# A nanobody against bacterial acyl carrier protein

Our starting design is a nanobody that lays its three binding loops across a largely helical, acidic face of bacterial acyl carrier protein. All structures and binding effects here are inferred by computation, not observed.

The target: MTTLETVASVLSDNLDIDADSVTEDATFESLGVDSLDMVELICDLEERCDIEFGEPEGLSTVGQLVSYIDSLK

The starting nanobody: EVQLVESGGGLVQPGRSLTLSCAASGSSIERAAMGWYRQAPGKQRELVAAIGGEFIGSADSVKGRFTISRDNAKNSIYLQMNSLRPEDTALYYCARDFLRTRPISYWGQGTQVTVSS

Predicted starting complex, target first:
Amino acid sequence: MTTLETVASVLSDNLDIDADSVTEDATFESLGVDSLDMVELICDLEERCDIEFGEPEGLSTVGQLVSYIDSLK
Amino acid sequence: EVQLVESGGGLVQPGRSLTLSCAASGSSIERAAMGWYRQAPGKQRELVAAIGGEFIGSADSVKGRFTISRDNAKNSIYLQMNSLRPEDTALYYCARDFLRTRPISYWGQGTQVTVSS
Repeated sequence: MTTLETVASVLSDNLDIDADSVTEDATFESLGVDSLDMVELICDLEERCDIEFGEPEGLSTVGQLVSYIDSLK
Repeated sequence: EVQLVESGGGLVQPGRSLTLSCAASGSSIERAAMGWYRQAPGKQRELVAAIGGEFIGSADSVKGRFTISRDNAKNSIYLQMNSLRPEDTALYYCARDFLRTRPISYWGQGTQVTVSS
């Protein structure tokens, strides 16, 4: 699965967000993802992708998150 | 076996502060998804703060007033509660592995916070 598909899967599974809405340009604000949701998303992604997030800045869109995850692989 | 023990609750006046502690045993909490929940009488239990790895979040109702933190050396998490209000009155629970795709595995017994004049 691509990183985008993985992120969409987590958002759908955990937050009941329509996977078709999860595009690289989508902001987390537009998807209704608050800071509590972000912690859950990051924790699940760390487990699924076998990575450890540092302290990224500027993760406002799905595409930014995808790029950050890909940089850690 | 994982055990969680909350402490630090009490009766306080509005505008005051409290620090809650949750000590874990049986497993390291380093980078674990941990959360503080509260349940007011007649209400559903709600997540108010969460920590995972280096990330923290809080519910809008407590944003700017409650801060979660983790001390890996003590295998504990904390909830700093400032500017307390009567509506913060609740039984506060520590939880581990709060990912919504599975039931939360461990809850403590809770620590009561009462904010009243």

Numbering is sequential along each chain, and residues belong to the nanobody unless I assign them to the target. In CDR1, Arg31 forms a salt bridge with target Glu46. Framework Leu47 and CDR2's Ala50 and Phe55 cover a hydrophobic strip that includes target Leu36, Val39 and Ile42. CDR3 gathers around target Glu40.

## CDR3 and CDR2 along the target helix

We begin with F98L+R102G, and predicted affinity is about the same. Phe98 rests against target Val39 and Glu40, whereas leucine only grazes the glutamate. Glycine gives up a faint contact with target Glu47. These contacts seem dispensable here, and the start remains our parent sequence.

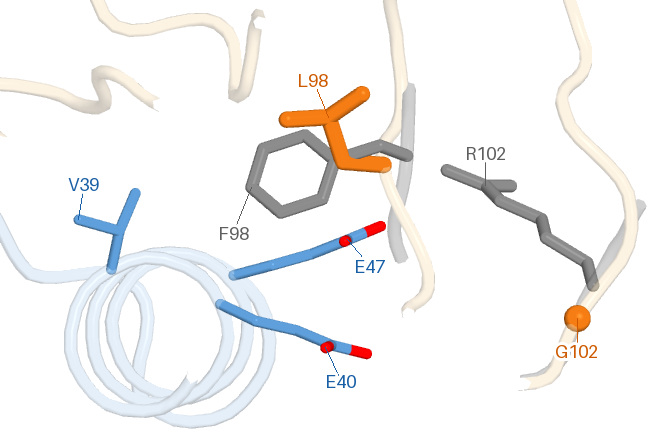
F98L+R102G beside target Val39, Glu40 and Glu47, with old side chains gray, new ones orange and target residues blue. Here and below, any dashes link polar atoms that lie close in one sampled model; the text counts only contacts that most of the models share.

G52M+A59I+F98A is also computed to be neutral. Met52 reaches target Ile42, Cys43 and Glu46, while Ile59 stays marginal. Ala98 loses hold of the target, and Arg31, Ala33 and Ala50 shed contacts, so gains and losses may cancel.

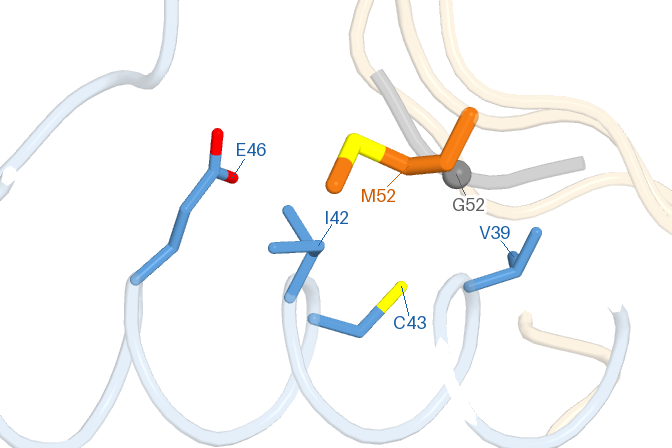
G52M beside target Val39, Ile42, Cys43 and Glu46.

With G52Y+G53K, predicted affinity is higher. Where the glycines offered almost nothing, Tyr52 covers target Ile42 and Cys43 and hydrogen-bonds to target Glu46. Lys53 forms salt bridges with target Glu46 and Glu52, as Arg31 releases the former. A ring on the hydrophobic patch and a positive charge at its acidic rim are both plausible contributors. This variant becomes the parent sequence.

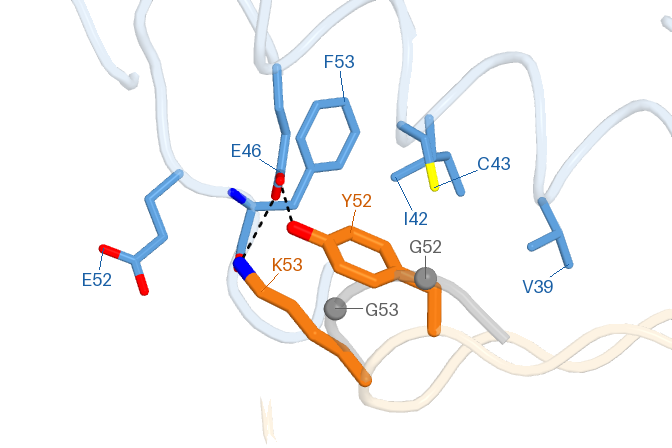
G52Y+G53K among target Ile42, Cys43, Glu46 and Glu52.

## CDR2 and its neighbors on the hydrophobic strip

A33G+G57T+A59R is expected to be a much weaker binder, and no reliable complex emerges. All the original residues touch the target only lightly. Gly57 lies by target Ser35, Leu36 and Val39, where a branched threonine may not fit, though the other replacements could share the blame.

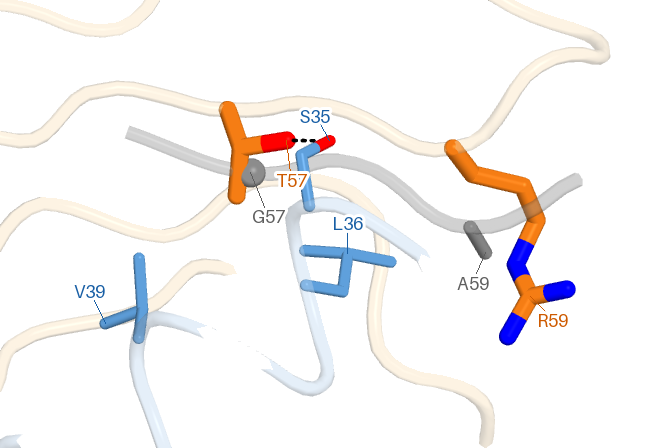
G57T+A59R near target Ser35, Leu36 and Val39.

For A50I+Y52N+F55W, the predicted effect is strongly negative. The variant cannot be placed with confidence, so we reason from the parent sequence. Asparagine probably cannot cover the tyrosine's patch, while larger side chains at 50 and 55 may crowd target Val39 and Ile42.

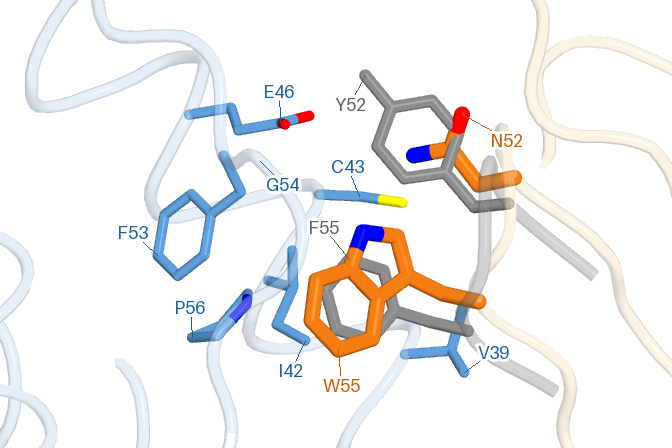
Y52N+F55W near target Ile42, Cys43, Glu46, Phe53 and Pro56.

## The acidic residues around the strip

E54R+R100I makes the modelled interaction much weaker, leaving its geometry uncertain. Removing Glu54 from beside target Glu55 ought to ease repulsion. But isoleucine cannot reproduce Arg100's salt bridges with target Asp37 and Glu40, and that loss may dominate.

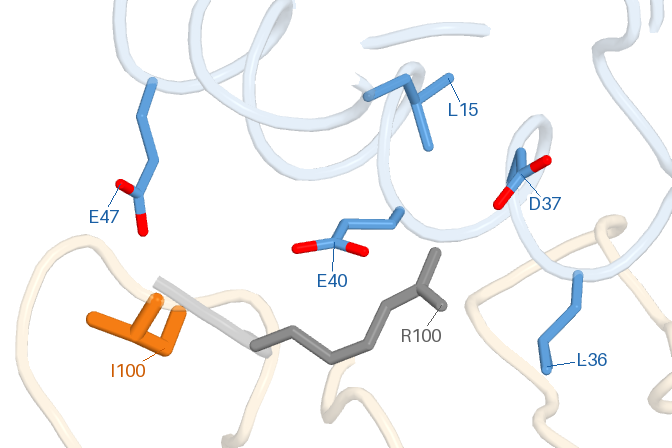
R100I, with the variant laid onto the earlier pose, near target Leu36, Asp37 and Glu40.

A33R+Y52L is computed to be unfavorable. Arg33 meets target Cys43 more fully than alanine does, but Leu52 keeps only target Ile42, losing the hydrogen bond and wider coverage. That suggests a flat ring suits this patch better than a branched chain.

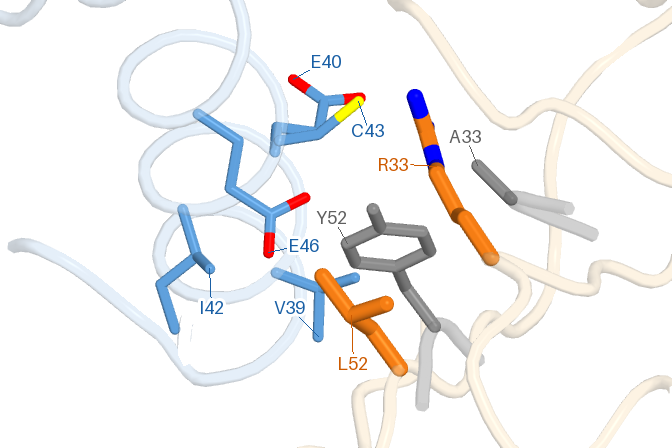
A33R+Y52L beside target Ile42, Cys43 and Glu46.

Next comes A50Y+E54Y+R100H, and predicted affinity is lower. The tyrosines add contact with target Leu36 and Gly54, while the shorter, mostly uncharged His100 finds no lasting partner. Extra packing apparently does not repay the lost salt bridges.

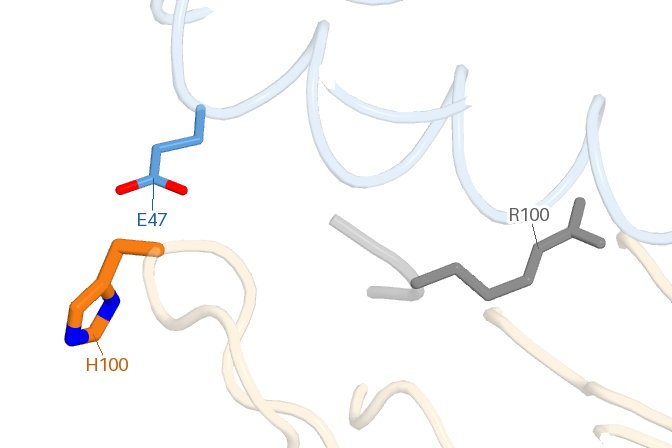
R100H, with the old binder laid onto the new pose, and target Glu47.

R31K+R100K+R102K leaves the modelled interaction essentially unchanged. Lys31 loses the salt bridge that Arg31 now makes with target Glu52, Lys100 trades its acidic partners for a hydrogen bond to target Asn14, and Lys102 keeps a bridge to target Glu47. Retaining positive charge may matter more than the exact pairings.

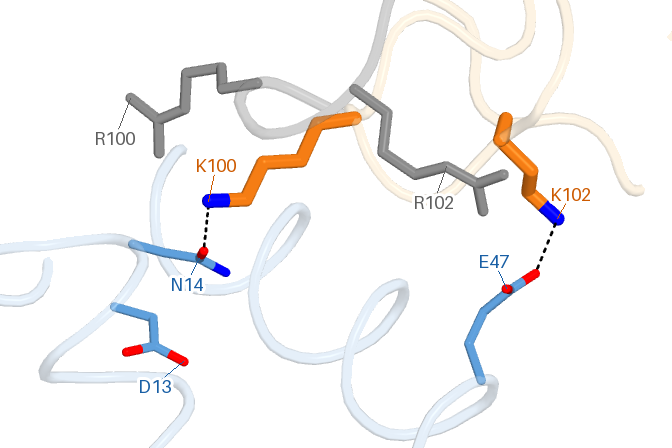
R100K+R102K, with the old binder laid onto the new pose, near target Asp13, Asn14 and Glu47.

## Around target Ser35 and Asn14

G57Y+T101R has a strongly negative predicted effect and yields no dependable pose. A ring at 57 may collide with the start of the target helix, and arginine may not fit where Thr101 meets target Asn14. We cannot separate the two.

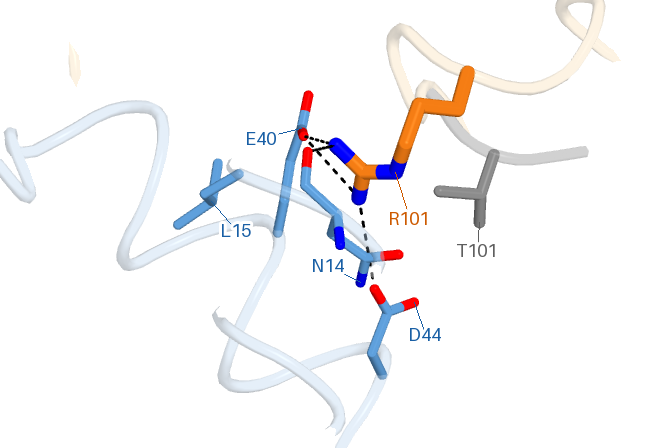
T101R near target Asn14, Leu15, Glu40 and Asp44.

A33L+S58Y+I104E is expected to be a much stronger binder. The direct contacts hardly explain why: Leu33 only brushes target Val39 and Cys43, Tyr58 keeps serine's backbone hydrogen bond to target Ser35, and position 104 stays off the target. CDR3 does rearrange, with Leu99 gaining target Asp44 and Arg100 gaining target Asn14, so the benefit may be indirect. We carry all three replacements into the parent sequence.

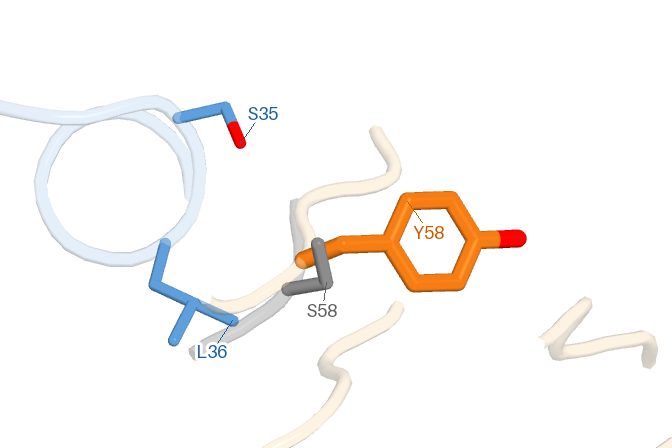
S58Y beside target Ser35 and Leu36.

With G57K+R102L, predicted affinity is much lower, and the nanobody has no convincing placement. Leucine cannot keep Arg102's salt bridge with target Glu47. Still, an earlier variant tolerated glycine at 102, so I suspect crowding at 57.

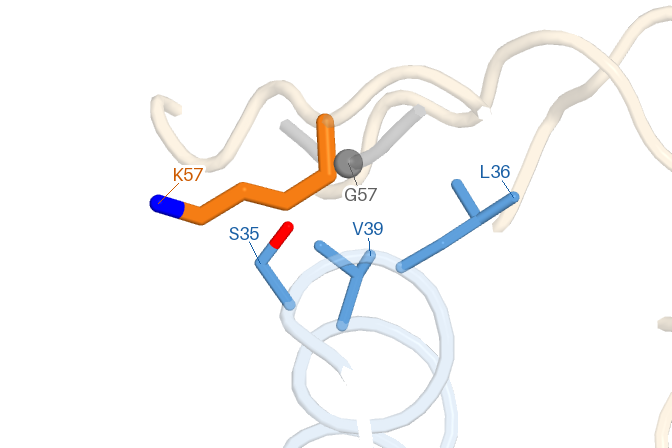
G57K near target Ser35, Leu36 and Val39.

## The middle of the target helix

The predicted effect of Y52F+E104Y is neutral. Phe52 covers the same target residues as tyrosine without the hydrogen bond to target Glu46, and position 104 still makes no steady contact. The ring seems more important than its hydroxyl, although new contacts from Leu33 and Lys53 may compensate. We keep the parent sequence.

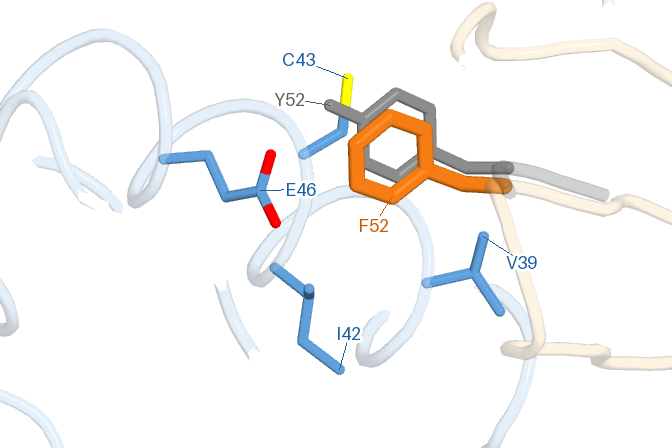
Y52F beside target Val39, Ile42, Cys43 and Glu46.

I56P+F98E is computed to be highly unfavorable. Pro56, like isoleucine, only skims the target, but it may distort the CDR2 backbone, and Ala50 does lose target Val39. Glu98 abandons phenylalanine's contact with target Glu40, plausibly through charge repulsion, and Leu99 loses that partner too.

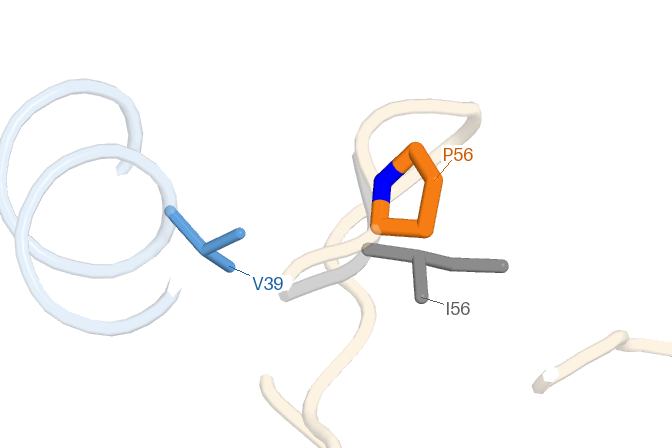
I56P beside target Val39.

## The edges of CDR2 and CDR3

The modelled interaction gets weaker with K53G+Y58L+T101H. Leu58 preserves the backbone hydrogen bond, and His101 exchanges threonine's contact with target Asp13 for hydrogen bonds to target Asn14 and Asp44. The likelier cost is losing Lys53's salt bridges, even though Arg31 returns to target Glu46.

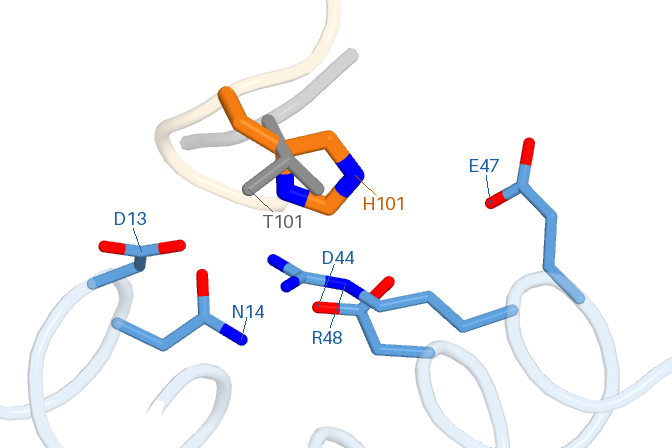
T101H among target Asp13, Asn14 and Asp44.

For K53R+Y58L+R100K, predicted affinity holds roughly level. Arg53 retains the bridges to target Glu46 and Glu52, and Lys100 retains the one Arg100 now makes with target Asp16. Leu58 again bonds to target Ser35 through its backbone. Its tolerance here points to position 53 or 101 as the previous variant's problem.

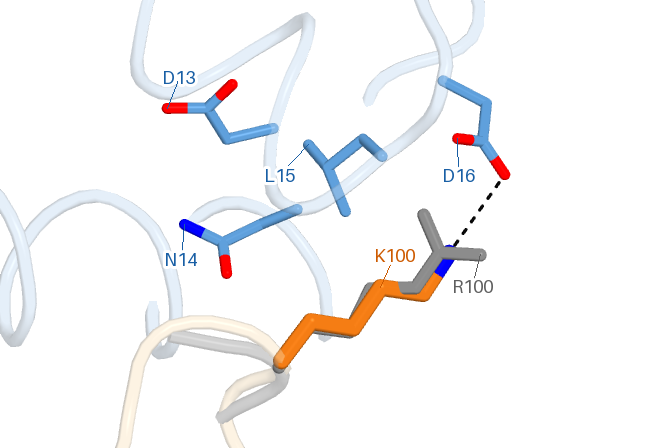
R100K beside target Asp13, Asn14, Leu15 and Asp16.

I56K+G57L+T101N is expected to bind much more weakly, with no trustworthy structure to inspect. Lysine brings a charge near target Val39, and asparagine replaces the threonine against target Asp13. Once more, though, a side chain at 57 accompanies a large loss, suggesting there is little room.

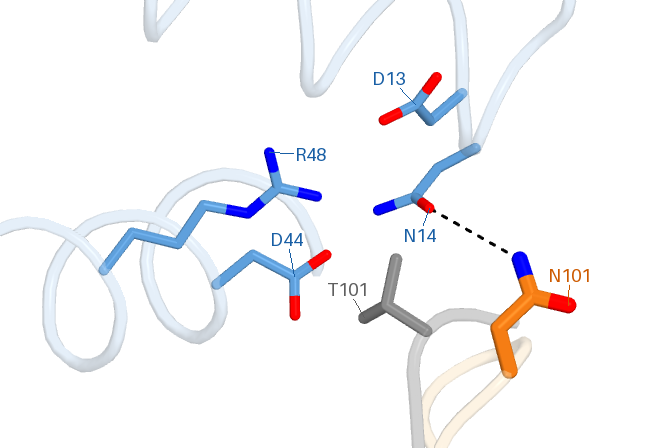
T101N near target Asp13, Asn14, Asp44 and Arg48.

With L33V+Y58R+F98P, the predicted effect is strongly negative. Val33 settles against target Cys43 and Arg58 keeps the backbone hydrogen bond, but Pro98 leaves target Glu40. Leu99 also loses target Cys43 and Asp44, so proline may be bending CDR3 away from the helix.

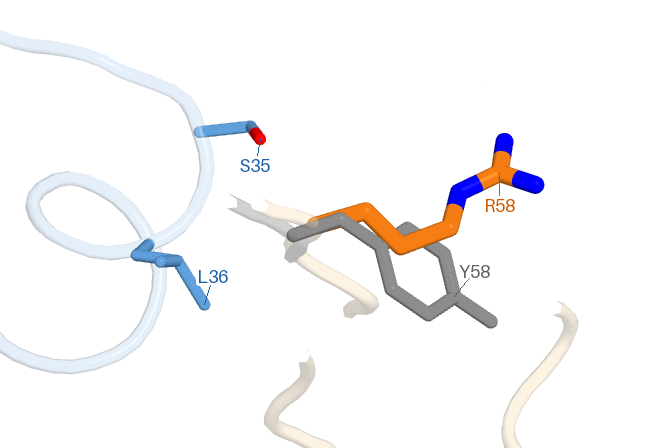
Y58R beside target Ser35 and Leu36.

## The whole interface

The best design overall carries A33L+G52Y+G53K+S58Y+I104E. Its interface is modelled with confidence, and its predicted affinity is much higher than the start's.

Its sequence: EVQLVESGGGLVQPGRSLTLSCAASGSSIERALMGWYRQAPGKQRELVAAIYKEFIGYADSVKGRFTISRDNAKNSIYLQMNSLRPEDTALYYCARDFLRTRPESYWGQGTQVTVSS

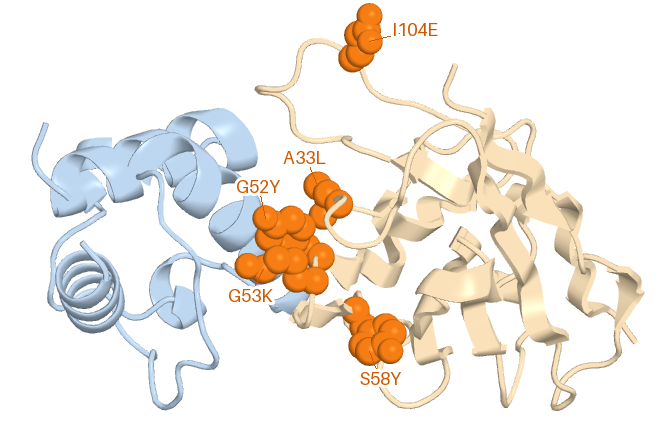
The whole final complex, with the target pale blue, the binder pale orange and side chains that differ from the start as orange spheres.

So what does this target want? The predictions favor a covered hydrophobic strip bordered by positive charge. An aromatic ring at 52 lies over target Ile42 and Cys43, with Leu47, Ala50 and Phe55 covering the rest. Lysine or arginine suits 53 and 100, while Arg31 and Arg102 add salt bridges at the edges. Leu99 holds CDR3 against the helix, and position 58 holds target Ser35 through its backbone. Leu33, Tyr58 and Glu104 are favored as a group, though the last two appear replaceable.

The predictions argue against any side chain in place of Gly57, losing the ring at 52, removing the charge at 53 or 100, proline at 56 or 98, and an acid at 98. Because every variant combines replacements, each of these preferences remains an inference.